Design review of a minibinder against YbeY

The binder covered a surface of endoribonuclease YbeY from Erysipelotrichia made up of exposed strands, one face of a helix and the neighboring loops. It was a 71-residue minibinder that met this surface with two helices and the loop between them. Every structure and binding effect described here was computed, not measured.

Target sequence: MEITFTNTGPSGLNDYETIYHDLAVSAMALLKITAEYIIEVNLVSDEEIQAINKAYRGKDAPTDVISFAFLDSIETEVAIKGDVPRLLGEIMISYETAERQATKYGHSMQREMKFLFAHGILHLLGYNHETIDQEKVMFALQDQILDQEKK

Starting binder sequence: SAVLKMMIRTARRMIEALQENLYATQKNVLKYLKFVQKFAKEEKLSEEEKKEVREIKKEAKKAIKEDKKKQ

Here is the predicted structure of the unmutated complex.
């Protein structure tokens, strides 16, 4: 498991590189995924993620997390052989939206930043929340990933 | 723009993977390139940044053309 980490915000946020690597390892272990992946994670401002959101989803507004999955299908993934790490996708997280959401929901900034990253990983792996049942599965997995990290 | 630099880095990684017959496909290289082009169109880019977008587009087209010849 490899993480490519970029932070356009305060240098204190650089601590999330190690936190996110450990969280990604835990998520893959929980899901019993043995394939080697690269995840690109970028911490950006509200202004930056607003521009990304407009380009990606046509919405000219900030959001908390955007994920861009690079793998097309299970058939394409099976056709790729060897131990070469694969780019799973790219996750953009607004550290400014995360801060507001942490305050709103009454938990730590770190808890919120970990939650958004876990959410992004599950999206890259093809989970969604279009139905109530899918939402329950996704939330349960996110909670399990965060609980395994125990601080 | 820091975001554009991240997008160009990612696009180049995908182009290289396509050239090396790894995980990238012509479809996902083009999909990501379209995303970069939409972002560039909405932003006020410097002339150097505009040049970078043109160059990555040329690199992608060349890589796809070469990938088709392997068929």
């Amino acid at each position: 498991m490899e993480i490519t980490f970029t932070n356009t915000g305060p240098s204190g946020l650089n601590d999330y590189e190690t936190i996110y690597h450990d969280l990604a390892v835990s998520a893959m272990a929980l899901l019993k995924i043995t394939a080697e992946y690269i995840i690109e994670v970028n911490l950006v401002s509200d202004e930056e993620i607003q521009a990304i959101n407009k380009a990606y989803r046509g919405k000219d507004a900030p959001t908390d997390v955007i994920s861009f999955a690079f793998l097309d299908s299970i058939e394409t993934e099976v056709a790729i052989k060897g131990d070469v790490p694969r780019l799973l996708g790219e996750i953009m997280i607004s550290y400014e939206t995360a801060e507001r959401q942490a305050t709103k929901y009454g938990h730590s900034m770190q808890r919120e930043m970990k939650f958004l990253f876990a959410h992004g990983i599950l999206h890259l792996l093809g989970y969604n929340h279009e139905t109530i049942d899918q939402e329950k599965v996704m939330f349960a997995l996110q909670d399990q990933i965060l609980d395994q990290e125990k601080k | 723009s820091a975001v554009l630099k991240m997008m160009i880095r990612t696009a180049r990684r995908m182009i290289e993977a396509l050239q090396e017959n790894l995980y990238a496909t012509q479809k996902n290289v083009l999909k990501y390139l379209k995303f970069v082009q939409k972002f560039a169109k909405e932003e006020k880019l410097s002339e150097e940044e505009k040049k970078e977008v043109r160059e990555i587009k040329k690199e992608a087209k060349k890589a796809i053309k070469e990938d088709k010849k392997k068929q």

Each variant was built on the best design so far. The first, E43->Y, changed a binder loop residue that only grazed target A51. The mutation was predicted to strongly disfavor complex formation. No reliable bound arrangement emerged, and so faint an original contact did not explain the size of the loss.

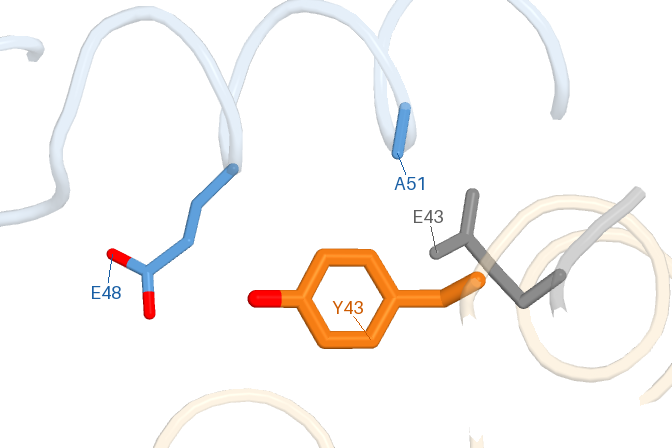
E43->Y is shown with the old side chain in gray, the new one in orange and target E48 and A51 in blue. Each close-up shows one of several predicted models, with close polar atoms joined by dashes; some don't hold up in repeat predictions, and the text doesn't count them.

F39->R replaced a ring on the binder's second helix that lay against target A51, I52 and A55. Predicted affinity went sharply down. The binder could not be placed with confidence, plausibly because a charged side chain suited this nonpolar patch poorly.

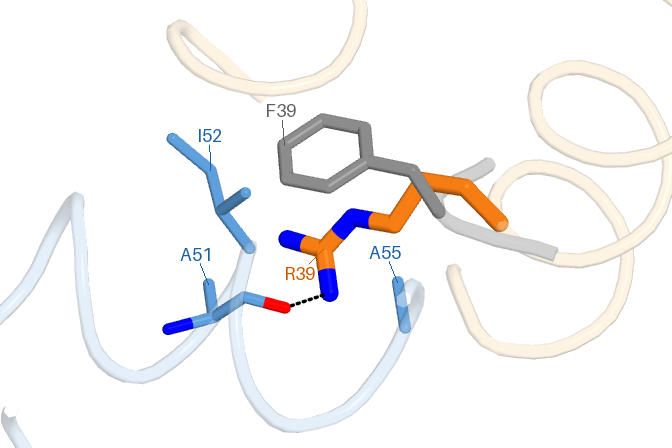
F39->R is shown with target A51, I52 and A55.

Y23->F removed the hydroxyl from a binder loop residue resting on target R86 and L87. The binder ended up with worse predicted binding. Phenylalanine kept the contact with R86 but not L87, so the hydroxyl may have helped seat the ring.

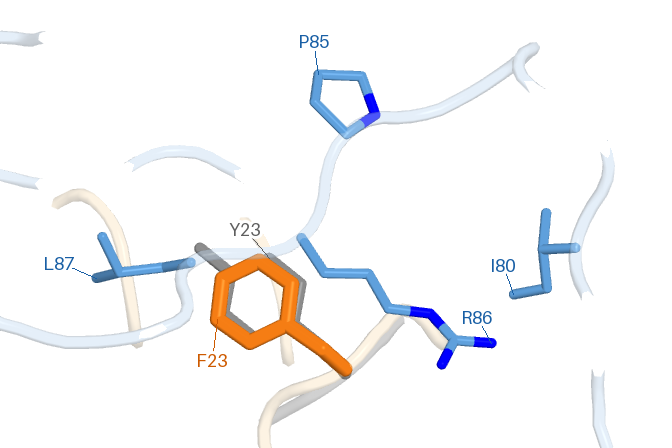
Y23->F is shown with target I80, P85, R86 and L87.

K38->T shortened a second-helix side chain that touched target A55. Introducing it brought no real shift in predicted binding, and it was set aside. Threonine still reached A55, suggesting that lysine's length and charge were dispensable, although binder Y32 lost contact with target F68.

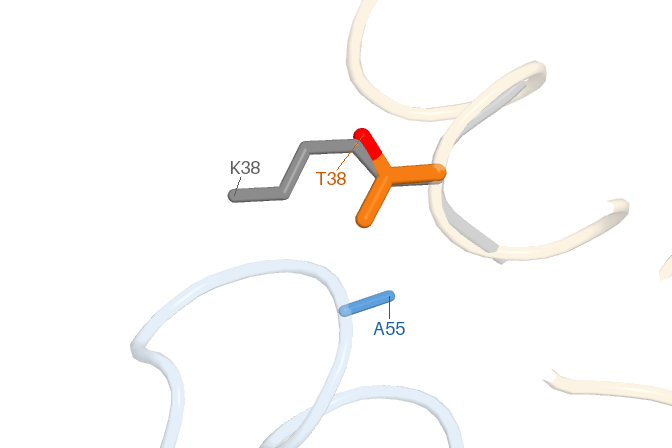
K38->T is shown beside target A55.

M6->I altered a residue on the binder's first helix that sat against target strand residues T6 and N42. The mutation was predicted to favor complex formation and was carried forward. Isoleucine touched the same partners. Its stiffer, branched side chain may have fitted them better, but the contacts alone did not explain the gain.

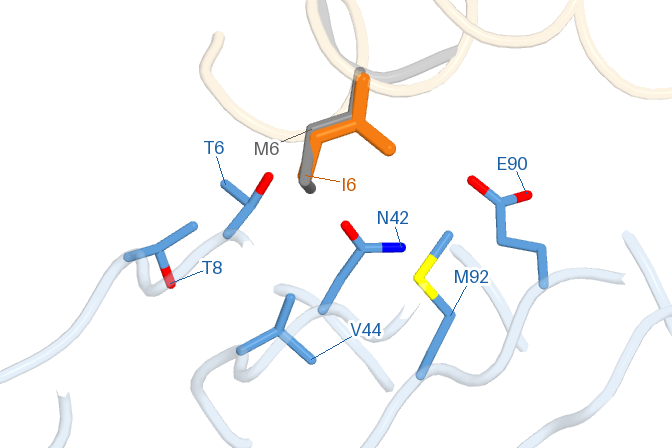
M6->I is shown with target T6, T8, N42, V44, E90 and M92.

V3->I, R9->E and R13->K came together on the first helix. V3 had touched target E48 and I52. R9 had hydrogen-bonded to target T6 and N42, R13 had bonded to target T4 and touched I38, and both arginines had formed salt bridges with target E40. Computed affinity fell steeply, and no dependable complex emerged. Repulsion between the new glutamate and E40 was a plausible cause, though it was not tested alone.

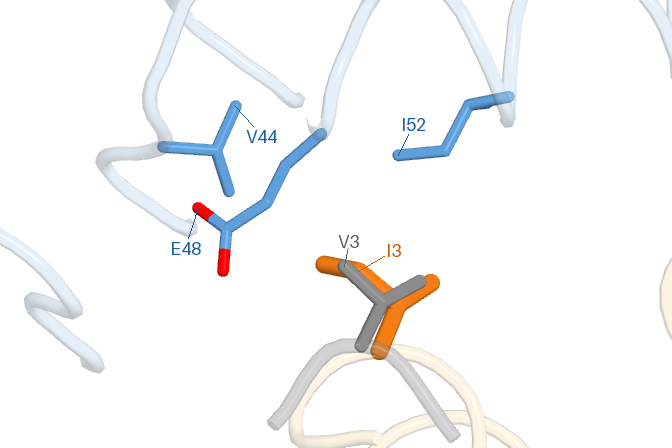
V3->I is shown with target V44, E48 and I52.

V3->R, L22->I and F39->M changed the binder's contacts with target E48 and I52, with V84, and with A51 and A55, respectively. The binder ended up binding far worse in the prediction, with no settled position on the target. Adding charge beside I52 or losing the aromatic ring could each have disrupted nonpolar packing.

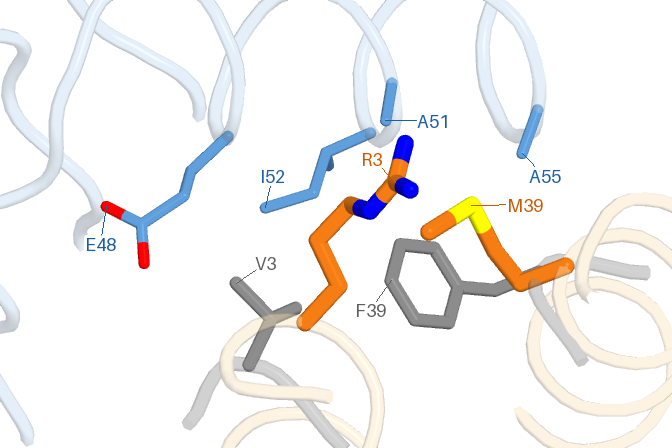
V3->R and F39->M are shown with target E48, A51, I52 and A55.

A17->H enlarged a first-helix residue that had no consistent target contact. The result was a decline in predicted binding. Histidine merely brushed target I38, P85 and L87, while binder Y23 lost contact with L87. The added ring may have crowded the loop without making a useful contact of its own.

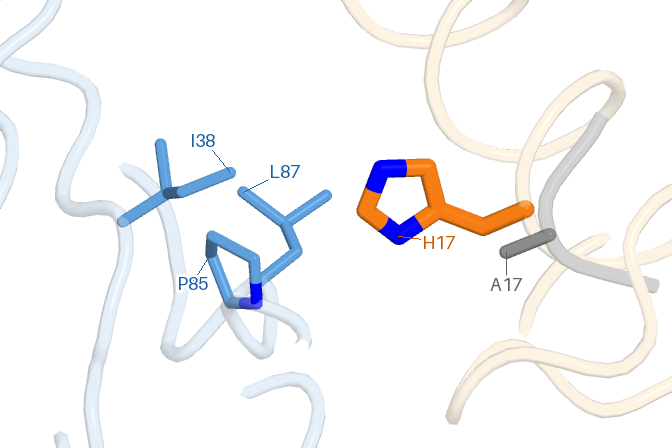
A17->H is shown with target I38, P85 and L87.

I6->Q, R9->Q and R13->H changed the binder residues lying over target T4, T6, I38, E40 and N42. The set was predicted to weigh heavily against complex formation, and the bound arrangement became uncertain. Largely neutral replacements probably could not sustain the salt bridges to E40, and position 6 lost its hydrophobic character at the same time.

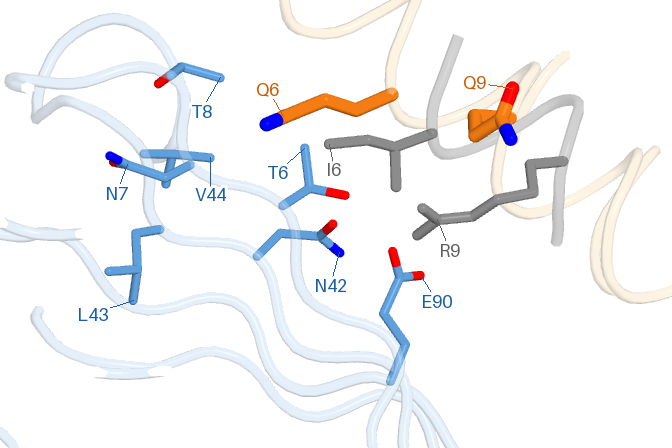
I6->Q and R9->Q are shown with target residues including T6, T8, N42 and E90.

K38->T returned alongside E42->N. In the best design so far, binder K38 touched target A55 and hydrogen-bonded to its backbone, while binder E42 lay against target K54. Predicted affinity went up, and both mutations were kept. Binder T38 and N42 still touched A55 and K54, so the contacts offered no clear explanation. The earlier neutral result for K38->T pointed toward E42->N or the pairing, although that test preceded M6->I.

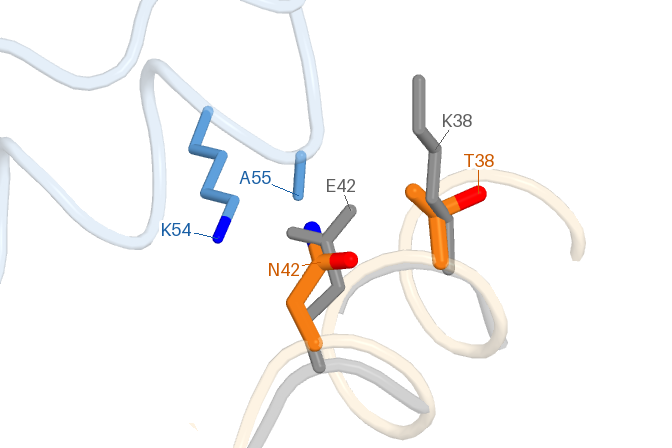
E42->N and K38->T are shown with target K54 and A55.

Y23->R, F35->S and T38->D were combined next. Binder Y23 had rested on target R86 and L87, F35 had nestled among target I52, A55, Y56 and F68, and T38 had touched A55. The binder ended up with much weaker predicted binding. D38 kept its contact, but R23 found no steady partner and S35 only skimmed the patch. Binder F39 also lost A55, while R13, L22 and N28 gained contacts. The loss of aromatic packing probably outweighed those additions.

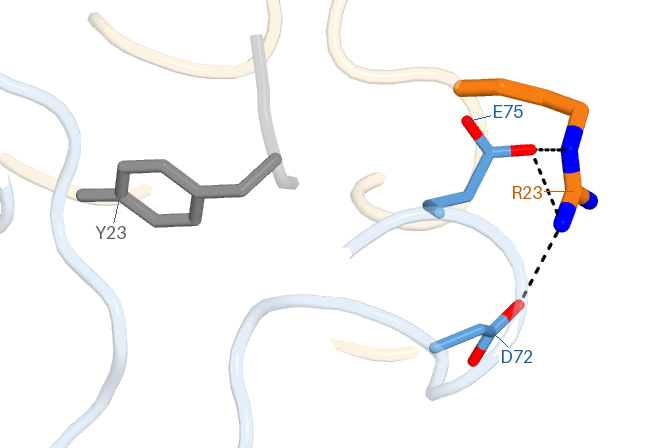
Y23->R is shown with target D72 and E75, with the old binder laid onto the new pose.

Y23->K, Y32->E and F35->N replaced the same rings at positions 23 and 35, plus a tyrosine that touched target F70 and hydrogen-bonded to target E90. Introducing them produced a large drop in predicted binding. No trustworthy complex was obtained. The polar replacements probably left nonpolar target surface uncovered, and binder E32 may have repelled E90.

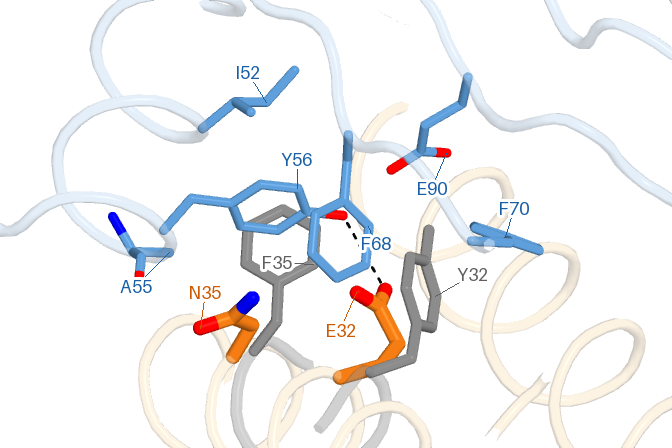
F35->N and Y32->E are shown with target I52, A55, Y56, F68, F70 and E90.

I6->L, R9->K and R13->Y revisited the packing against target T6 and N42 and the arginine bonds to target T4, T6, E40 and N42. Together they were predicted to strongly disfavor complex formation. Leucine kept its predecessor's contacts, but lysine scarcely reached T4, tyrosine lay against target I38 and L87, and binder A2 lost target T8. Loss of the polar network was the likely cause, and a positive charge at position 9 had not been enough to preserve it.

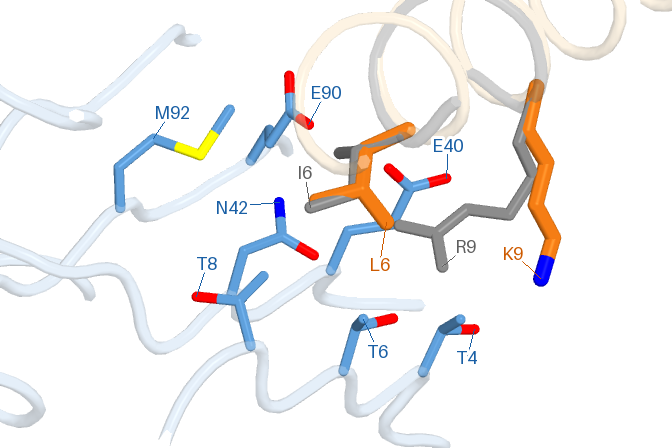
I6->L and R9->K are shown with target residues including T4, T6, E40 and N42.

R9->A, Y23->F and F39->L altered the binder's bonds to target T6, E40 and N42, its loop contact with R86 and L87, and its packing against A51 and A55. Computed affinity dropped a long way. Binder A9 made no lasting contact, F23 kept only R86, and L39 retained both partners. Binder T10, R13 and F35 also lost interactions with target E40, T4 and A55, respectively. Y23->F had already been unfavorable alone, and removing the arginine probably added to the damage.

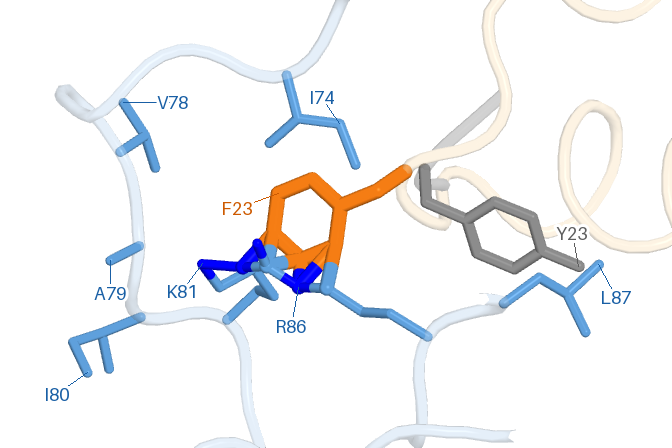
Y23->F is shown with target residues including I80, R86 and L87.

Y32->L, F39->L and E43->Q changed binder residues that met target F70 and E90, covered A51 and A55, and grazed A51, respectively. The binder ended up far worse in modelled binding. L32 kept F70 but lost the hydrogen bond to E90, L39 reached only A55, and Q43 had no stable partner. Binder Y23 picked up target L71, which apparently did not offset those losses.

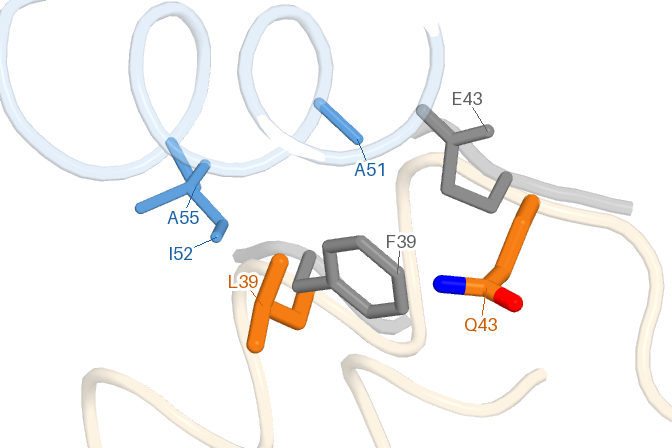
F39->L and E43->Q are shown with target A51, I52 and A55.

R9->W, R13->M and F39->M replaced the arginines bonded to target T4, T6, E40 and N42 and the ring over target A51 and A55. Introducing them gave a steep decline in predicted binding. The binder's placement was unresolved, plausibly because neither position 9 nor 13 could now pair with the charge of E40, though position 39 may have contributed.

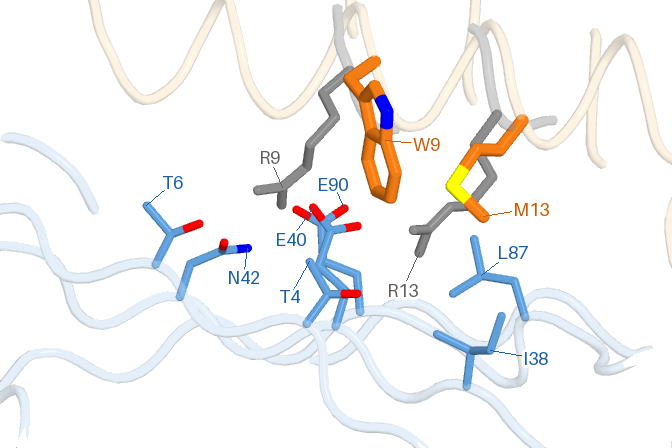
R9->W and R13->M are shown with target residues including T4, T6, E40 and N42.

Y32->R exchanged the binder tyrosine that touched target F70 and hydrogen-bonded to target E90. It was predicted to leave complex formation about the same and was not kept. Arginine formed a salt bridge with E90 but gave up F70, and binder T10 lost its hydrogen bond to E90. The gain and the losses may have cancelled.

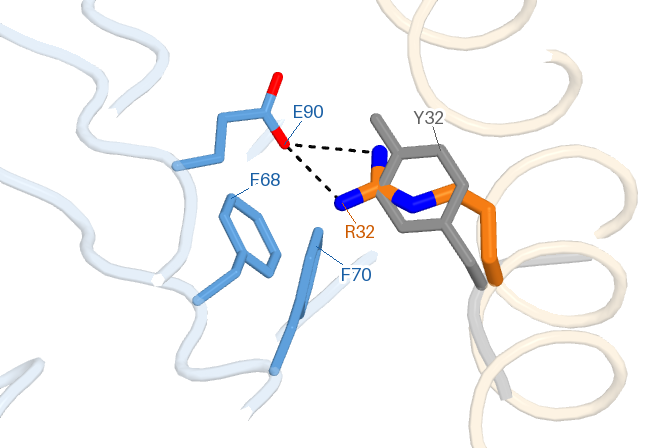
Y32->R is shown with target F68, F70 and E90.

V3->E and R9->S changed the valine against target E48 and I52 and the arginine bonded to target T6, E40 and N42. Predicted affinity went far down, and no convincing complex remained. Glutamate may have repelled E48, while serine was probably too short to replace the arginine's bonds. The effects could not be separated.

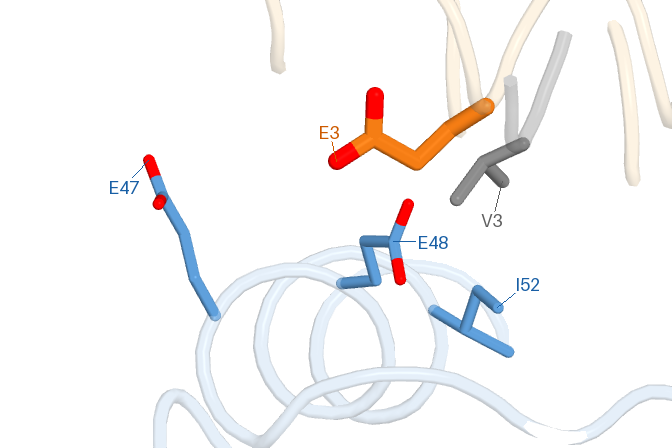
V3->E is shown with target E47, E48 and I52.

R13->K, A24->I and N28->K spanned both binder helices and the loop. R13 had bonded to target T4 and E40, A24 had no regular partner, and N28 only brushed target F70 and D72. The binder ended up with better predicted binding, and all three mutations were kept. K13 preserved the hydrogen bond and salt bridge and also lay against E40. I24 and K28 both met F70, and K28 added a salt bridge to D72 and a hydrogen bond to the backbone of target A69. This fuller engagement of the target loop probably outweighed binder T10 losing E40 and Y23 losing target L87, although no single mutation could be credited.

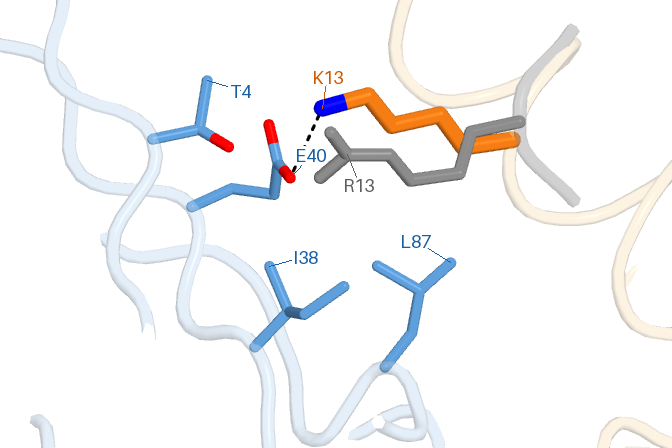
R13->K is shown with target T4, I38, E40 and L87.

That variant was the best overall, carrying M6->I, R13->K, A24->I, N28->K, K38->T and E42->N. It was predicted to bind far better than the starting design, and its interface was modelled with confidence.

Final binder sequence: SAVLKIMIRTARKMIEALQENLYITQKKVLKYLKFVQTFAKNEKLSEEEKKEVREIKKEAKKAIKEDKKKQ

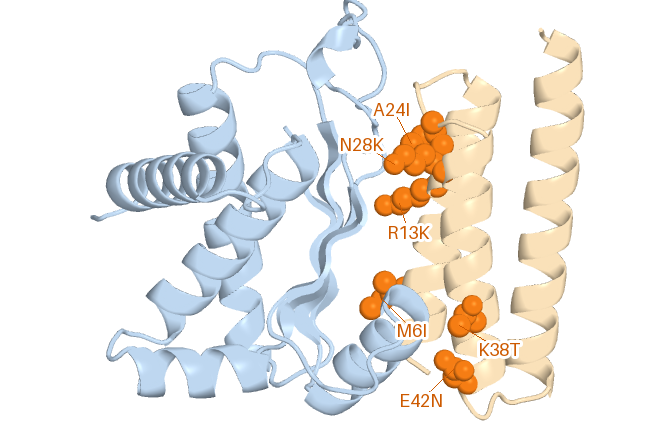
The whole final complex is shown with the target in pale blue, the binder in pale orange and the side chains that differ from the start as orange spheres.

Over the target's strands, the predictions favored positive, hydrogen-bonding side chains facing E40. Every variant that replaced binder R9 fared far worse, though always with other mutations present, while position 13 accepted lysine in a design that retained R9. Nearby, isoleucine was preferred to methionine at binder position 6, and the best designs kept the small V3 against target E48 and I52.

Along the target's helix, the predictions favored aromatic packing by binder F35 and F39, with the short polar pair T38 and N42 beside them. Around the target's loops they favored Y23 against R86 and, as part of a combined change, a nonpolar residue at 24 against F70 and lysine at 28 reaching D72. Binder position 32 accepted tyrosine or arginine, both able to bond to target E90. The changes to avoid were charge at binder position 39, bulky rings at 17 and 43, and combinations that stripped out the aromatic contacts or put acidic residues opposite target E40, E48 or E90.